Biochemist: How does a nanobody grip a site that mixes greasy helical side chains with exposed loop backbone, a histidine and an arginine? The target is a Bacteroidota bifunctional 4-hydroxy-2-oxoglutarate aldolase/2-dehydro-3-deoxy-phosphogluconate aldolase.

Target sequence: MLQQKNMDKPNKILDLIMDQGLVPLFYHDDAELCAGITTALYDGGVRILEFTNRGASALANFKKLRQLVDTKLPGMQLGIGTIKTARDAEAFIEAGADFIVCPIVHAGIAEVALKANVLWVPGCLTATEIAQAEAAGAKLVKIFPGSLVGPSYITAVKDIFPDHNINFSLL

Starting nanobody, numbered sequentially rather than by an antibody scheme: QVQLQESGGGLVQAGGSLRLSCAASGNTYELNMMGWYRQAPGKEREFVAAIFVIGIAVYADSVKGRFTISRDNAKNTVYLQMNSLKPEDTAVYYCASGDLEYWGQGTQVTVSS

This is the structural model for those sequences.
């Protein structure tokens, strides 16, 4: 049981992800639509949300969502996905990202996120990539592509890593 | 990768109904949100409705109360039930993933007066 507030933030978010079971994700250029979707998700009981870095408006809209969550949606954890560079990781952490999801294992992103005490969730397929992610400090990996391998692959990779403190998600 | 295929478009009189379908295949674990957009001739593509895998739906103001989005997760299919159709609903309707990475080819809906 973790009682250390500042050191526990990534673990609290990890626990919320595992408890919720799904992390809704979306992207839109329209800031008002983003706000409406986020509010609808919150009203439906969602407390972990992944916005994505998929357009020129991503950072600006993320900042608006950050302000919405801070002022009106207590307890919502707002993360950012599709982070491929350390520079983007820094920009979104500065904008207040609660967690970062990446399609790749990237040591520069890992360093930036861990120094900022922000949960880093890299995408992995192979045992080597999973091992690299764990060595770089990941507490959770996202298995990509999930449909190619399915839930039985999760069982198999857990058997490879029986003594490790790393968690797995298809989502 | 994901493939999205729309169906159910057609010609209908004002006040009538149509049901659109969007069948998804491929890596459907990535389809945690799916939505409908529409584009009328000479206009920008606009949001219509979206639904998350957890069943939460969002609607554009112009279609609230008339359109209902639903999904069948076992079939990886999303539906748009369009009631009380107006000539202003005439457009090509596109199915899209929530992050806008995947799009269908579109299905024409024409509402005659």
């Amino acid at each position: 049981m973790l009682q250390q507030k500042n050191m526990d933030k990534p673990n609290k978010i990890l626990d919320l992800i595992m408890d919720q079971g799904l992390v809704p994700l979306f992207y839109h250029d329209d800031a008002e639509l983003c706000a409406g979707i986020t509010t609808a998700l919150y009203d439906g009981g969602v407390r972990i949300l992944e916005f994505t870095n998929r357009g020129a408006s991503a950072l600006a809209n993320f900042k608006k969502l950050r302000q919405l969550v801070d002022t009106k949606l207590p307890g919502m954890q707002l993360g950012i996905g599709t982070i491929k560079t350390a520079r983007d990781a820094e920009a979104f952490i500065e904008a207040g990202a609660d967690f970062i999801v990446c399609p790749i294992v990237h040591a520069g992103i890992a360093e930036v996120a861990l120094k900022a005490n922000v949960l880093w969730v890299p995408g992995c397929l192979t045992a080597t990539e999973i091992a690299q992610a764990e060595a770089a400090g990941a507490k959770l990996v996202k298995i990509f592509p999930g449909s190619l391998v399915g839930p039985s692959y999760i069982t198999a990779v857990k058997d490879i890593f029986p003594d490790h403190n790393i968690n797995f998600s298809l989502l | 990768q994901v493939q999205l295929q729309e169906s159910g478009g057609g010609l209908v009189q004002a006040g009538g109904s149509l049901r659109l379908s969007c069948a998804a295949s491929g890596n459907t674990y990535e389809l945690n949100m799916m939505g409908w957009y529409r584009q009328a001739p000479g206009k920008e593509r606009e949001f219509v409705a979206a639904i998350f895998v957890i069943g939460i739906a969002v609607y554009a103001d112009s279609v609230k109360g008339r359109f209902t989005i639903s999904r069948d997760n076992a079939k990886n299919t999303v539906y748009l039930q369009m009631n009380s159709l107006k000539p202003e609903d005439t457009a090509v309707y596109y199915c899209a993933s929530g992050d806008l990475e995947y799009w269908g080819q579109g299905t024409q809906v024409t509402v005659s007066s």

Structural biologist: It has to cover the nonpolar surface without leaving buried polar groups unpartnered. Every structure and outcome here is computed, not measured. The baseline is always the best design so far.

Biochemist: Would you expect N32L, I56Y and G98I to help the binder engage?

Structural biologist: No, they should hinder it badly. In the baseline, binder Asn32 and Gly98 hydrogen-bond to target backbone, while Ile56 rests on the target's Ala40, Leu41 and Gly44. The variant has no reliable pose, so I can't single out a cause.

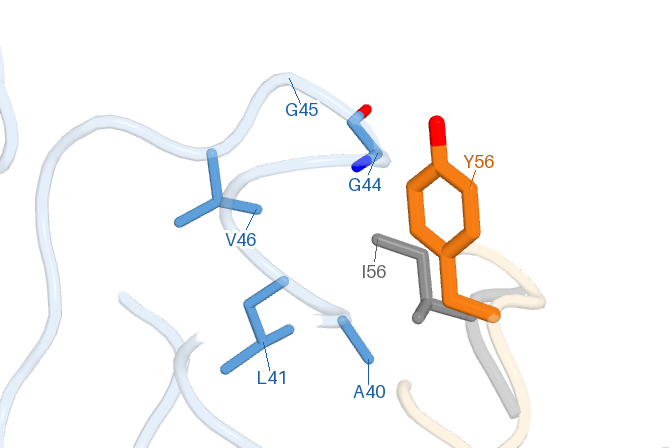
I56Y overlaid on the earlier pose near target Ala40, Leu41 and Gly44, with the old side chain gray, the new one orange and target residues blue. The close-ups each come from a single predicted structure, whose polar contacts are dashed; the text follows the consensus of the predictions, so the two can differ.

Biochemist: Which way does affinity move with N27S, N32M and F52E?

Structural biologist: Sharply downward, in the prediction, with no convincing placement. Binder Asn27 hydrogen-bonds to target Ser147, and Phe52 in CDR2 covers target Pro24, Ile37 and Leu41. Burying glutamate there is probably costly, though both asparagines are lost too.

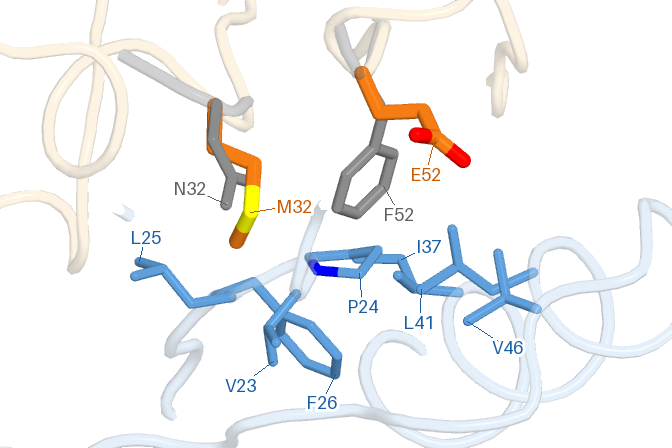
N32M and F52E overlaid on the earlier pose near target Pro24, Leu25, Ile37 and Leu41.

Biochemist: Quick check on V53P, V58F and G98L: gain, loss or wash?

Structural biologist: A predicted gain, and our new baseline. Binder Val58 reaches only target Ile37, whereas phenylalanine spreads along the helix over Leu33, Gly36, Ile37 and Ala40. Small glycine and alanine plausibly leave room for a flat ring. That may offset the costs: Pro53 only grazes target Leu22, Leu98 loses the backbone bond to target Tyr27, and binder Asp99 loses its salt bridge to target Arg54.

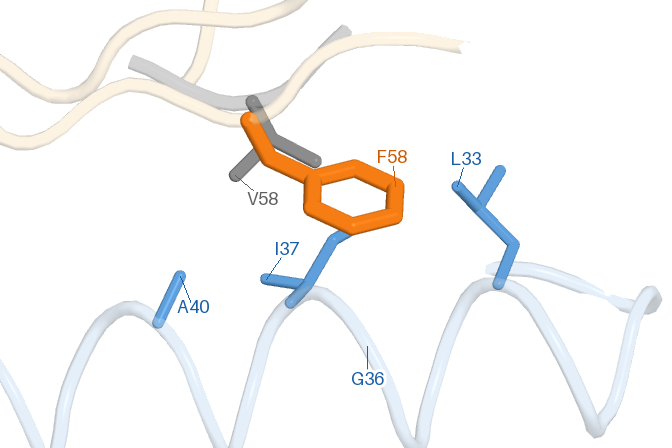
V58F beside target Leu33, Gly36, Ile37 and Ala40.

Biochemist: What do P53I and D99E do to affinity?

Structural biologist: They lower predicted affinity. Binder Ile53 restores packing on target Leu22. In CDR3, the longer Glu99 keeps target Leu25 and adds Tyr27, but loses a backbone hydrogen bond to Arg54. Extra packing alone doesn't seem to be enough.

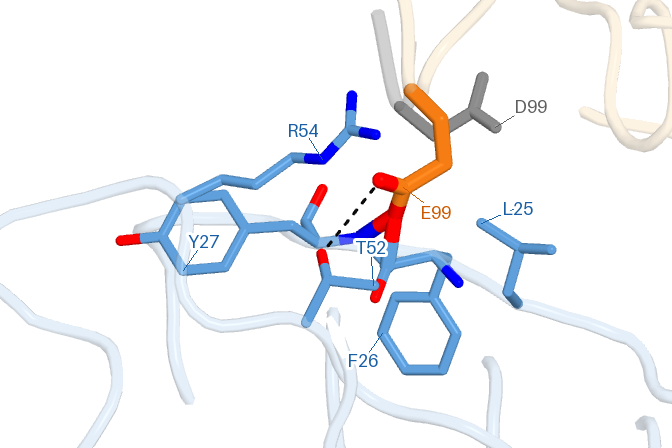
D99E near target Leu25, Tyr27 and Arg54.

Biochemist: Where does M33P with I56V land relative to the baseline?

Structural biologist: Above it, by prediction, so both carry forward. Binder Pro33 gives up methionine's packing on target Phe26 and Ile37, and binder Leu98 now takes over those partners. Val56 keeps target Ala40 and Leu41 but drops Gly44, and the Asp99 salt bridge returns. Smaller residues may let their neighbors seat better.

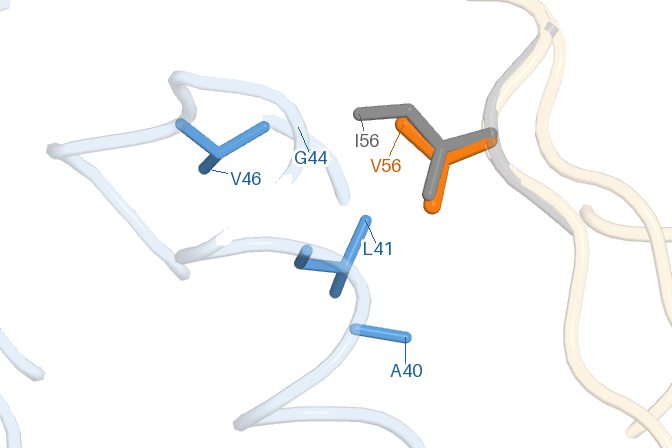
I56V near target Ala40, Leu41 and Gly44.

Biochemist: Does N27T with D99W and L100Q retain, exceed or fall short of baseline binding?

Structural biologist: It's predicted to fall far short, without a dependable pose. Binder Asn27 touches target Ser147, Leu100 has no steady partner, and Asp99 pairs with target Arg54. Tryptophan removes that charge and adds bulk, which makes it a suspect.

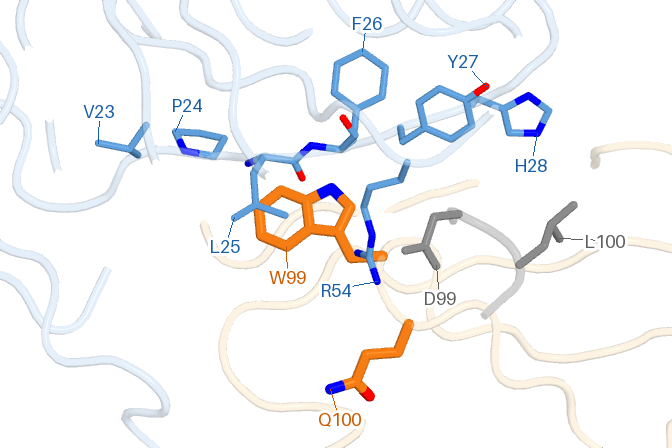
D99W and L100Q overlaid on the earlier pose near target Tyr27, His28 and Arg54.

Biochemist: Should F52V, V56S and D99N help engagement?

Structural biologist: No, I expect a large setback, and no clear pose emerges. The edits shrink the binder's ring on target Pro24, Phe26, Ile37 and Leu41, put a hydroxyl by Ala40, and neutralize Arg54's partner. Any of those could hurt.

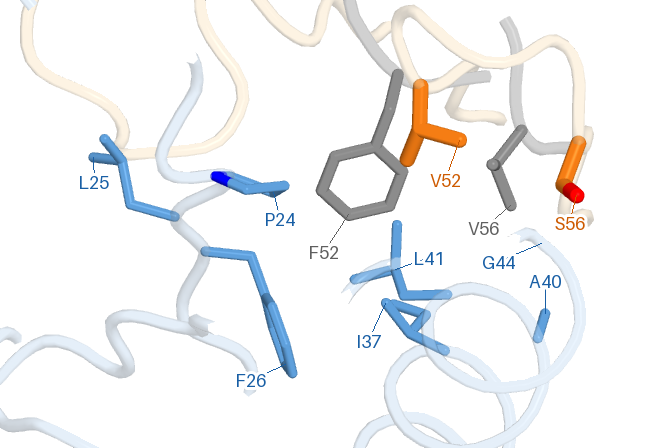
F52V and V56S near target Pro24, Phe26, Ile37, Ala40 and Leu41.

Biochemist: In which direction do L31I and L98I take affinity?

Structural biologist: Nowhere much, as modelled, so the baseline stands. Binder position 31 only brushes the target either way. Ile98 keeps target Ile37 but loses Phe26 and His28, so the isomer seems tolerable despite its narrower reach.

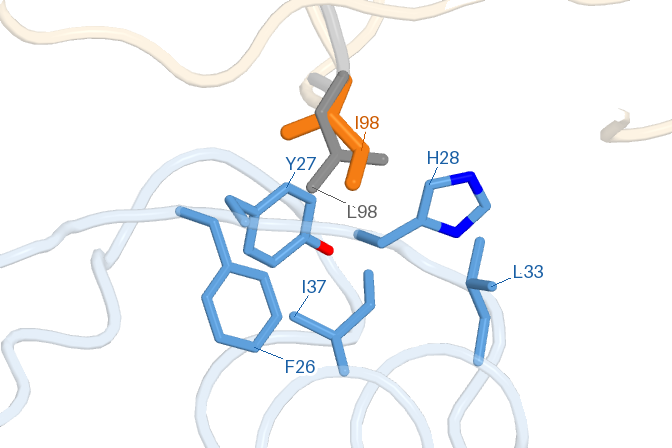
L98I near target Phe26, His28 and Ile37.

Biochemist: F58Y and L98G: gain, loss or wash?

Structural biologist: A computed loss. Binder Tyr58 covers the same helical residues as phenylalanine. Gly98 regains the backbone bond to target Tyr27 but abandons Phe26, His28 and Ile37, and the pose shifts. I suspect the missing leucine, although the added hydroxyl could also matter.

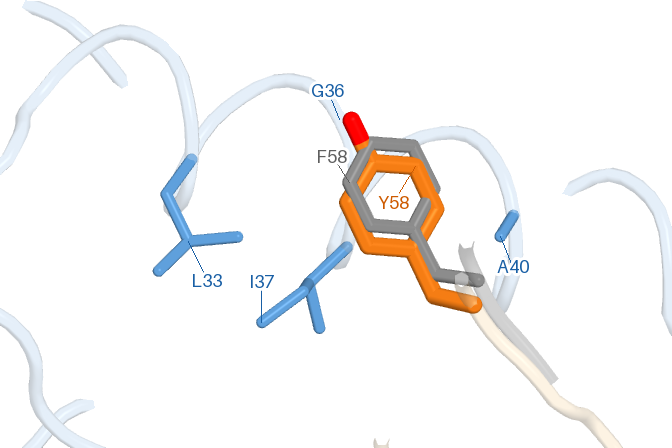
F58Y beside target Leu33, Gly36, Ile37 and Ala40.

Biochemist: What happens to affinity with F52M and I54F?

Structural biologist: Predicted affinity drops steeply. Binder Met52 holds target Ile37 and Leu41 but lets go of Pro24 and Phe26. Position 54 leaves target Leu22 for Gly44 and Val46, the binder shifts, and Asp99's salt bridge breaks. Shape seems to matter here as well as hydrophobicity.

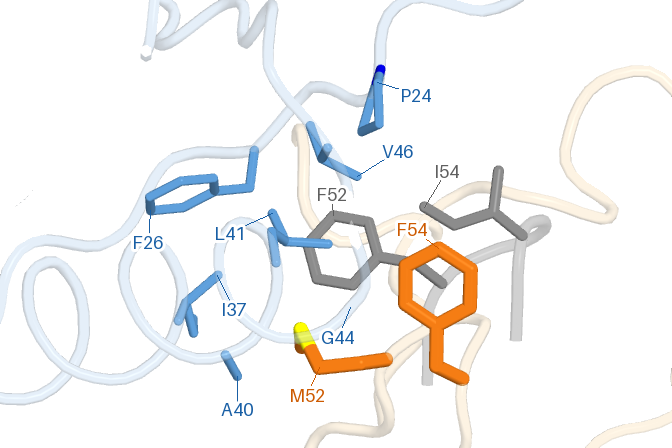
F52M and I54F near target Phe26, Ile37, Leu41, Gly44 and Val46.

Biochemist: Where does the N27M, F58L variant land?

Structural biologist: Far below the baseline in the prediction, with its placement uncertain. Leucine may cover the target helix less well than the binder's Phe58 ring, but Asn27, near target Ser147, changes too, so the blame is unsettled.

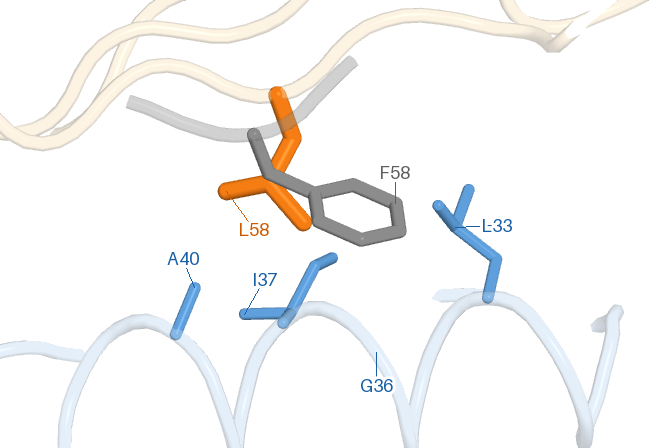
F58L near target Leu33, Gly36, Ile37 and Ala40.

Biochemist: Does A57R with E101D match, beat or trail the baseline?

Structural biologist: Its computed binding trails. Binder Ala57 skims target Ala40, while arginine finds no lasting partner. Asp101 preserves glutamate's salt bridge to target Arg54, but the pose moves and binder Leu98 loses target Ile37. Perhaps the shorter acid pulls CDR3 out of position.

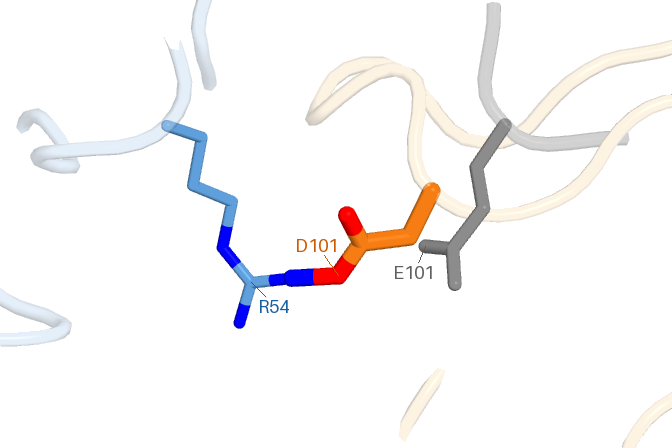
E101D beside target Arg54.

Biochemist: Would you expect L98Y and E101T to help?

Structural biologist: No, they should hinder binding severely, leaving no trustworthy pose. Tyrosine may be too large for the space binder Leu98 fills against target Phe26, His28 and Ile37, and threonine cannot replace Glu101's salt bridge to Arg54.

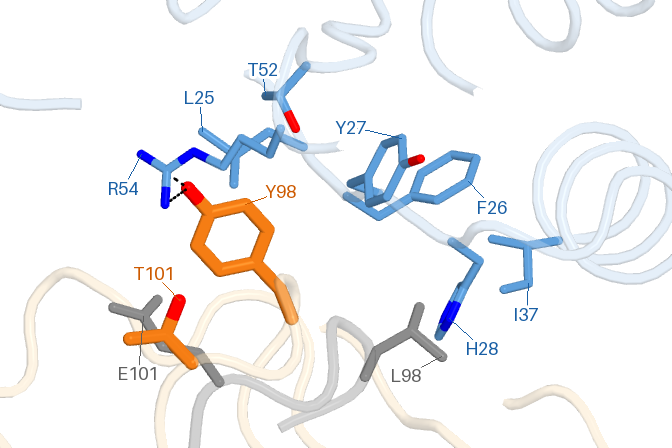
L98Y and E101T near target Phe26, His28, Ile37 and Arg54.

Biochemist: Which way does affinity go with N32F and L100E?

Structural biologist: Upward, by prediction, and this becomes the baseline. Binder Leu100 has no steady contact, whereas glutamate packs against target His28 and hydrogen-bonds to it. A carboxylate suits a histidine donor, making that the likelier explanation. Position 32 now lacks a consistent partner with either residue, though phenylalanine could help indirectly; binder Tyr29 also settles onto target Ser147.

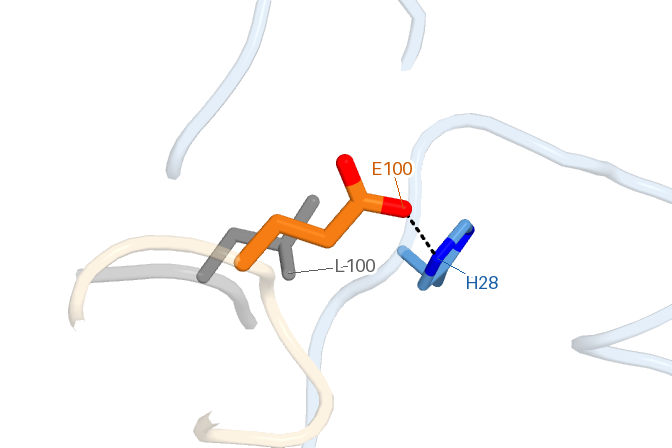
L100E beside target His28.

Biochemist: Gain, loss or wash for F52Y, A57L and E100Q?

Structural biologist: A heavy predicted loss. Binder Tyr52 gains a hydrogen bond to target Leu25's backbone but loses Phe26. Gln100 trades target His28 for Tyr27's backbone, and Leu57 finds no partner. Binder Phe58 and Leu98 also shed packing, so the new hydrogen bonds apparently don't compensate.

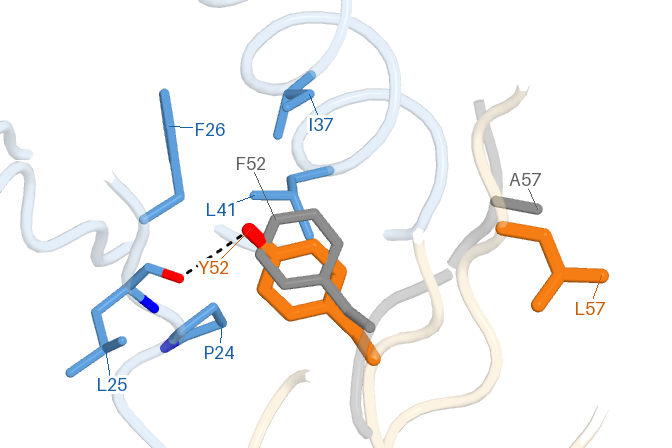
F52Y and A57L near target Pro24, Leu25, Phe26, Ile37 and Leu41.

Biochemist: What do M34L and A57T do to affinity?

Structural biologist: Nothing meaningful; modelled affinity holds steady and the baseline stays. Binder position 34 makes no stable target contact either way, and Thr57, like alanine, just grazes target Ala40.

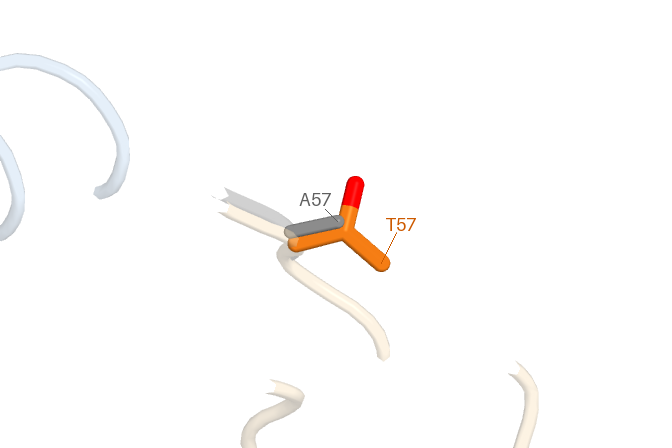
A57T, with no target residue close enough to be drawn.

Biochemist: And where do P33L and L98Q land?

Structural biologist: Far below the baseline, as computed. Binder Leu33, like proline, makes only glancing contact. Gln98 leaves target Phe26 and Ile37 for Leu25. A polar amide probably suits that greasy spot poorly, and the larger residue at 33 may crowd it.

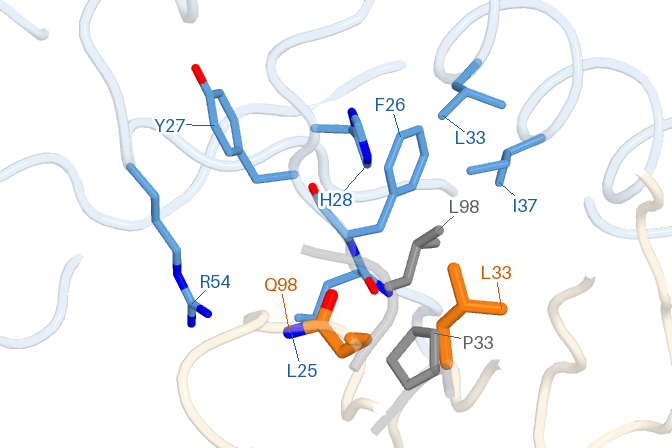
L98Q and P33L near target Leu25, Phe26 and Ile37.

Biochemist: So which design is best overall?

Structural biologist: The one carrying N32F, M33P, V53P, I56V, V58F, G98L and L100E. It's predicted to bind far better than the start, with a confidently modelled interface.

Final sequence: QVQLQESGGGLVQAGGSLRLSCAASGNTYELFPMGWYRQAPGKEREFVAAIFPIGVAFYADSVKGRFTISRDNAKNTVYLQMNSLKPEDTAVYYCASLDEEYWGQGTQVTVSS

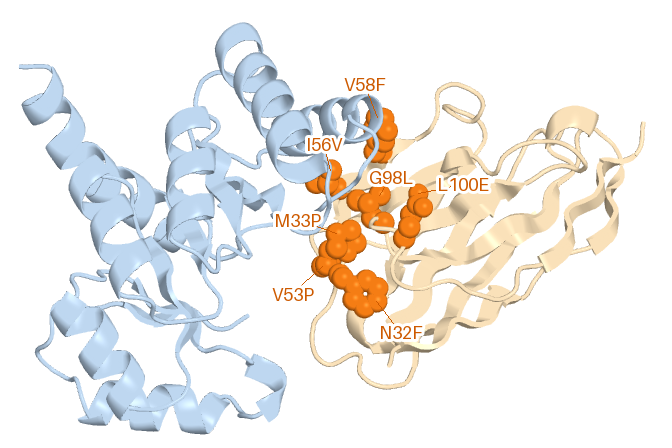
The whole final complex, target pale blue and binder pale orange, with side chains that differ from the start as orange spheres.

Biochemist: What does this target want from a binder?

Structural biologist: The predictions favor a fitted hydrophobic center. Binder Phe52 spans target Pro24, Phe26, Ile37 and Leu41, Phe58 lies along the helix, and leucine or isoleucine at 98 meets Ile37, with compact Pro33 nearby. Binder Phe47, Ile54 and Val56 add packing on target Leu33, Leu22 and Ala40, respectively.

At the polar edge they favor acids, with binder Asp99 facing target Arg54, Glu101 left in place, and Glu100 joining framework Tyr37 on target His28. They discourage replacing either ring at 52 or 58, putting glycine, tyrosine or glutamine at 98, and neutralizing those acids. Since every round combines edits, each single-position preference remains an inference.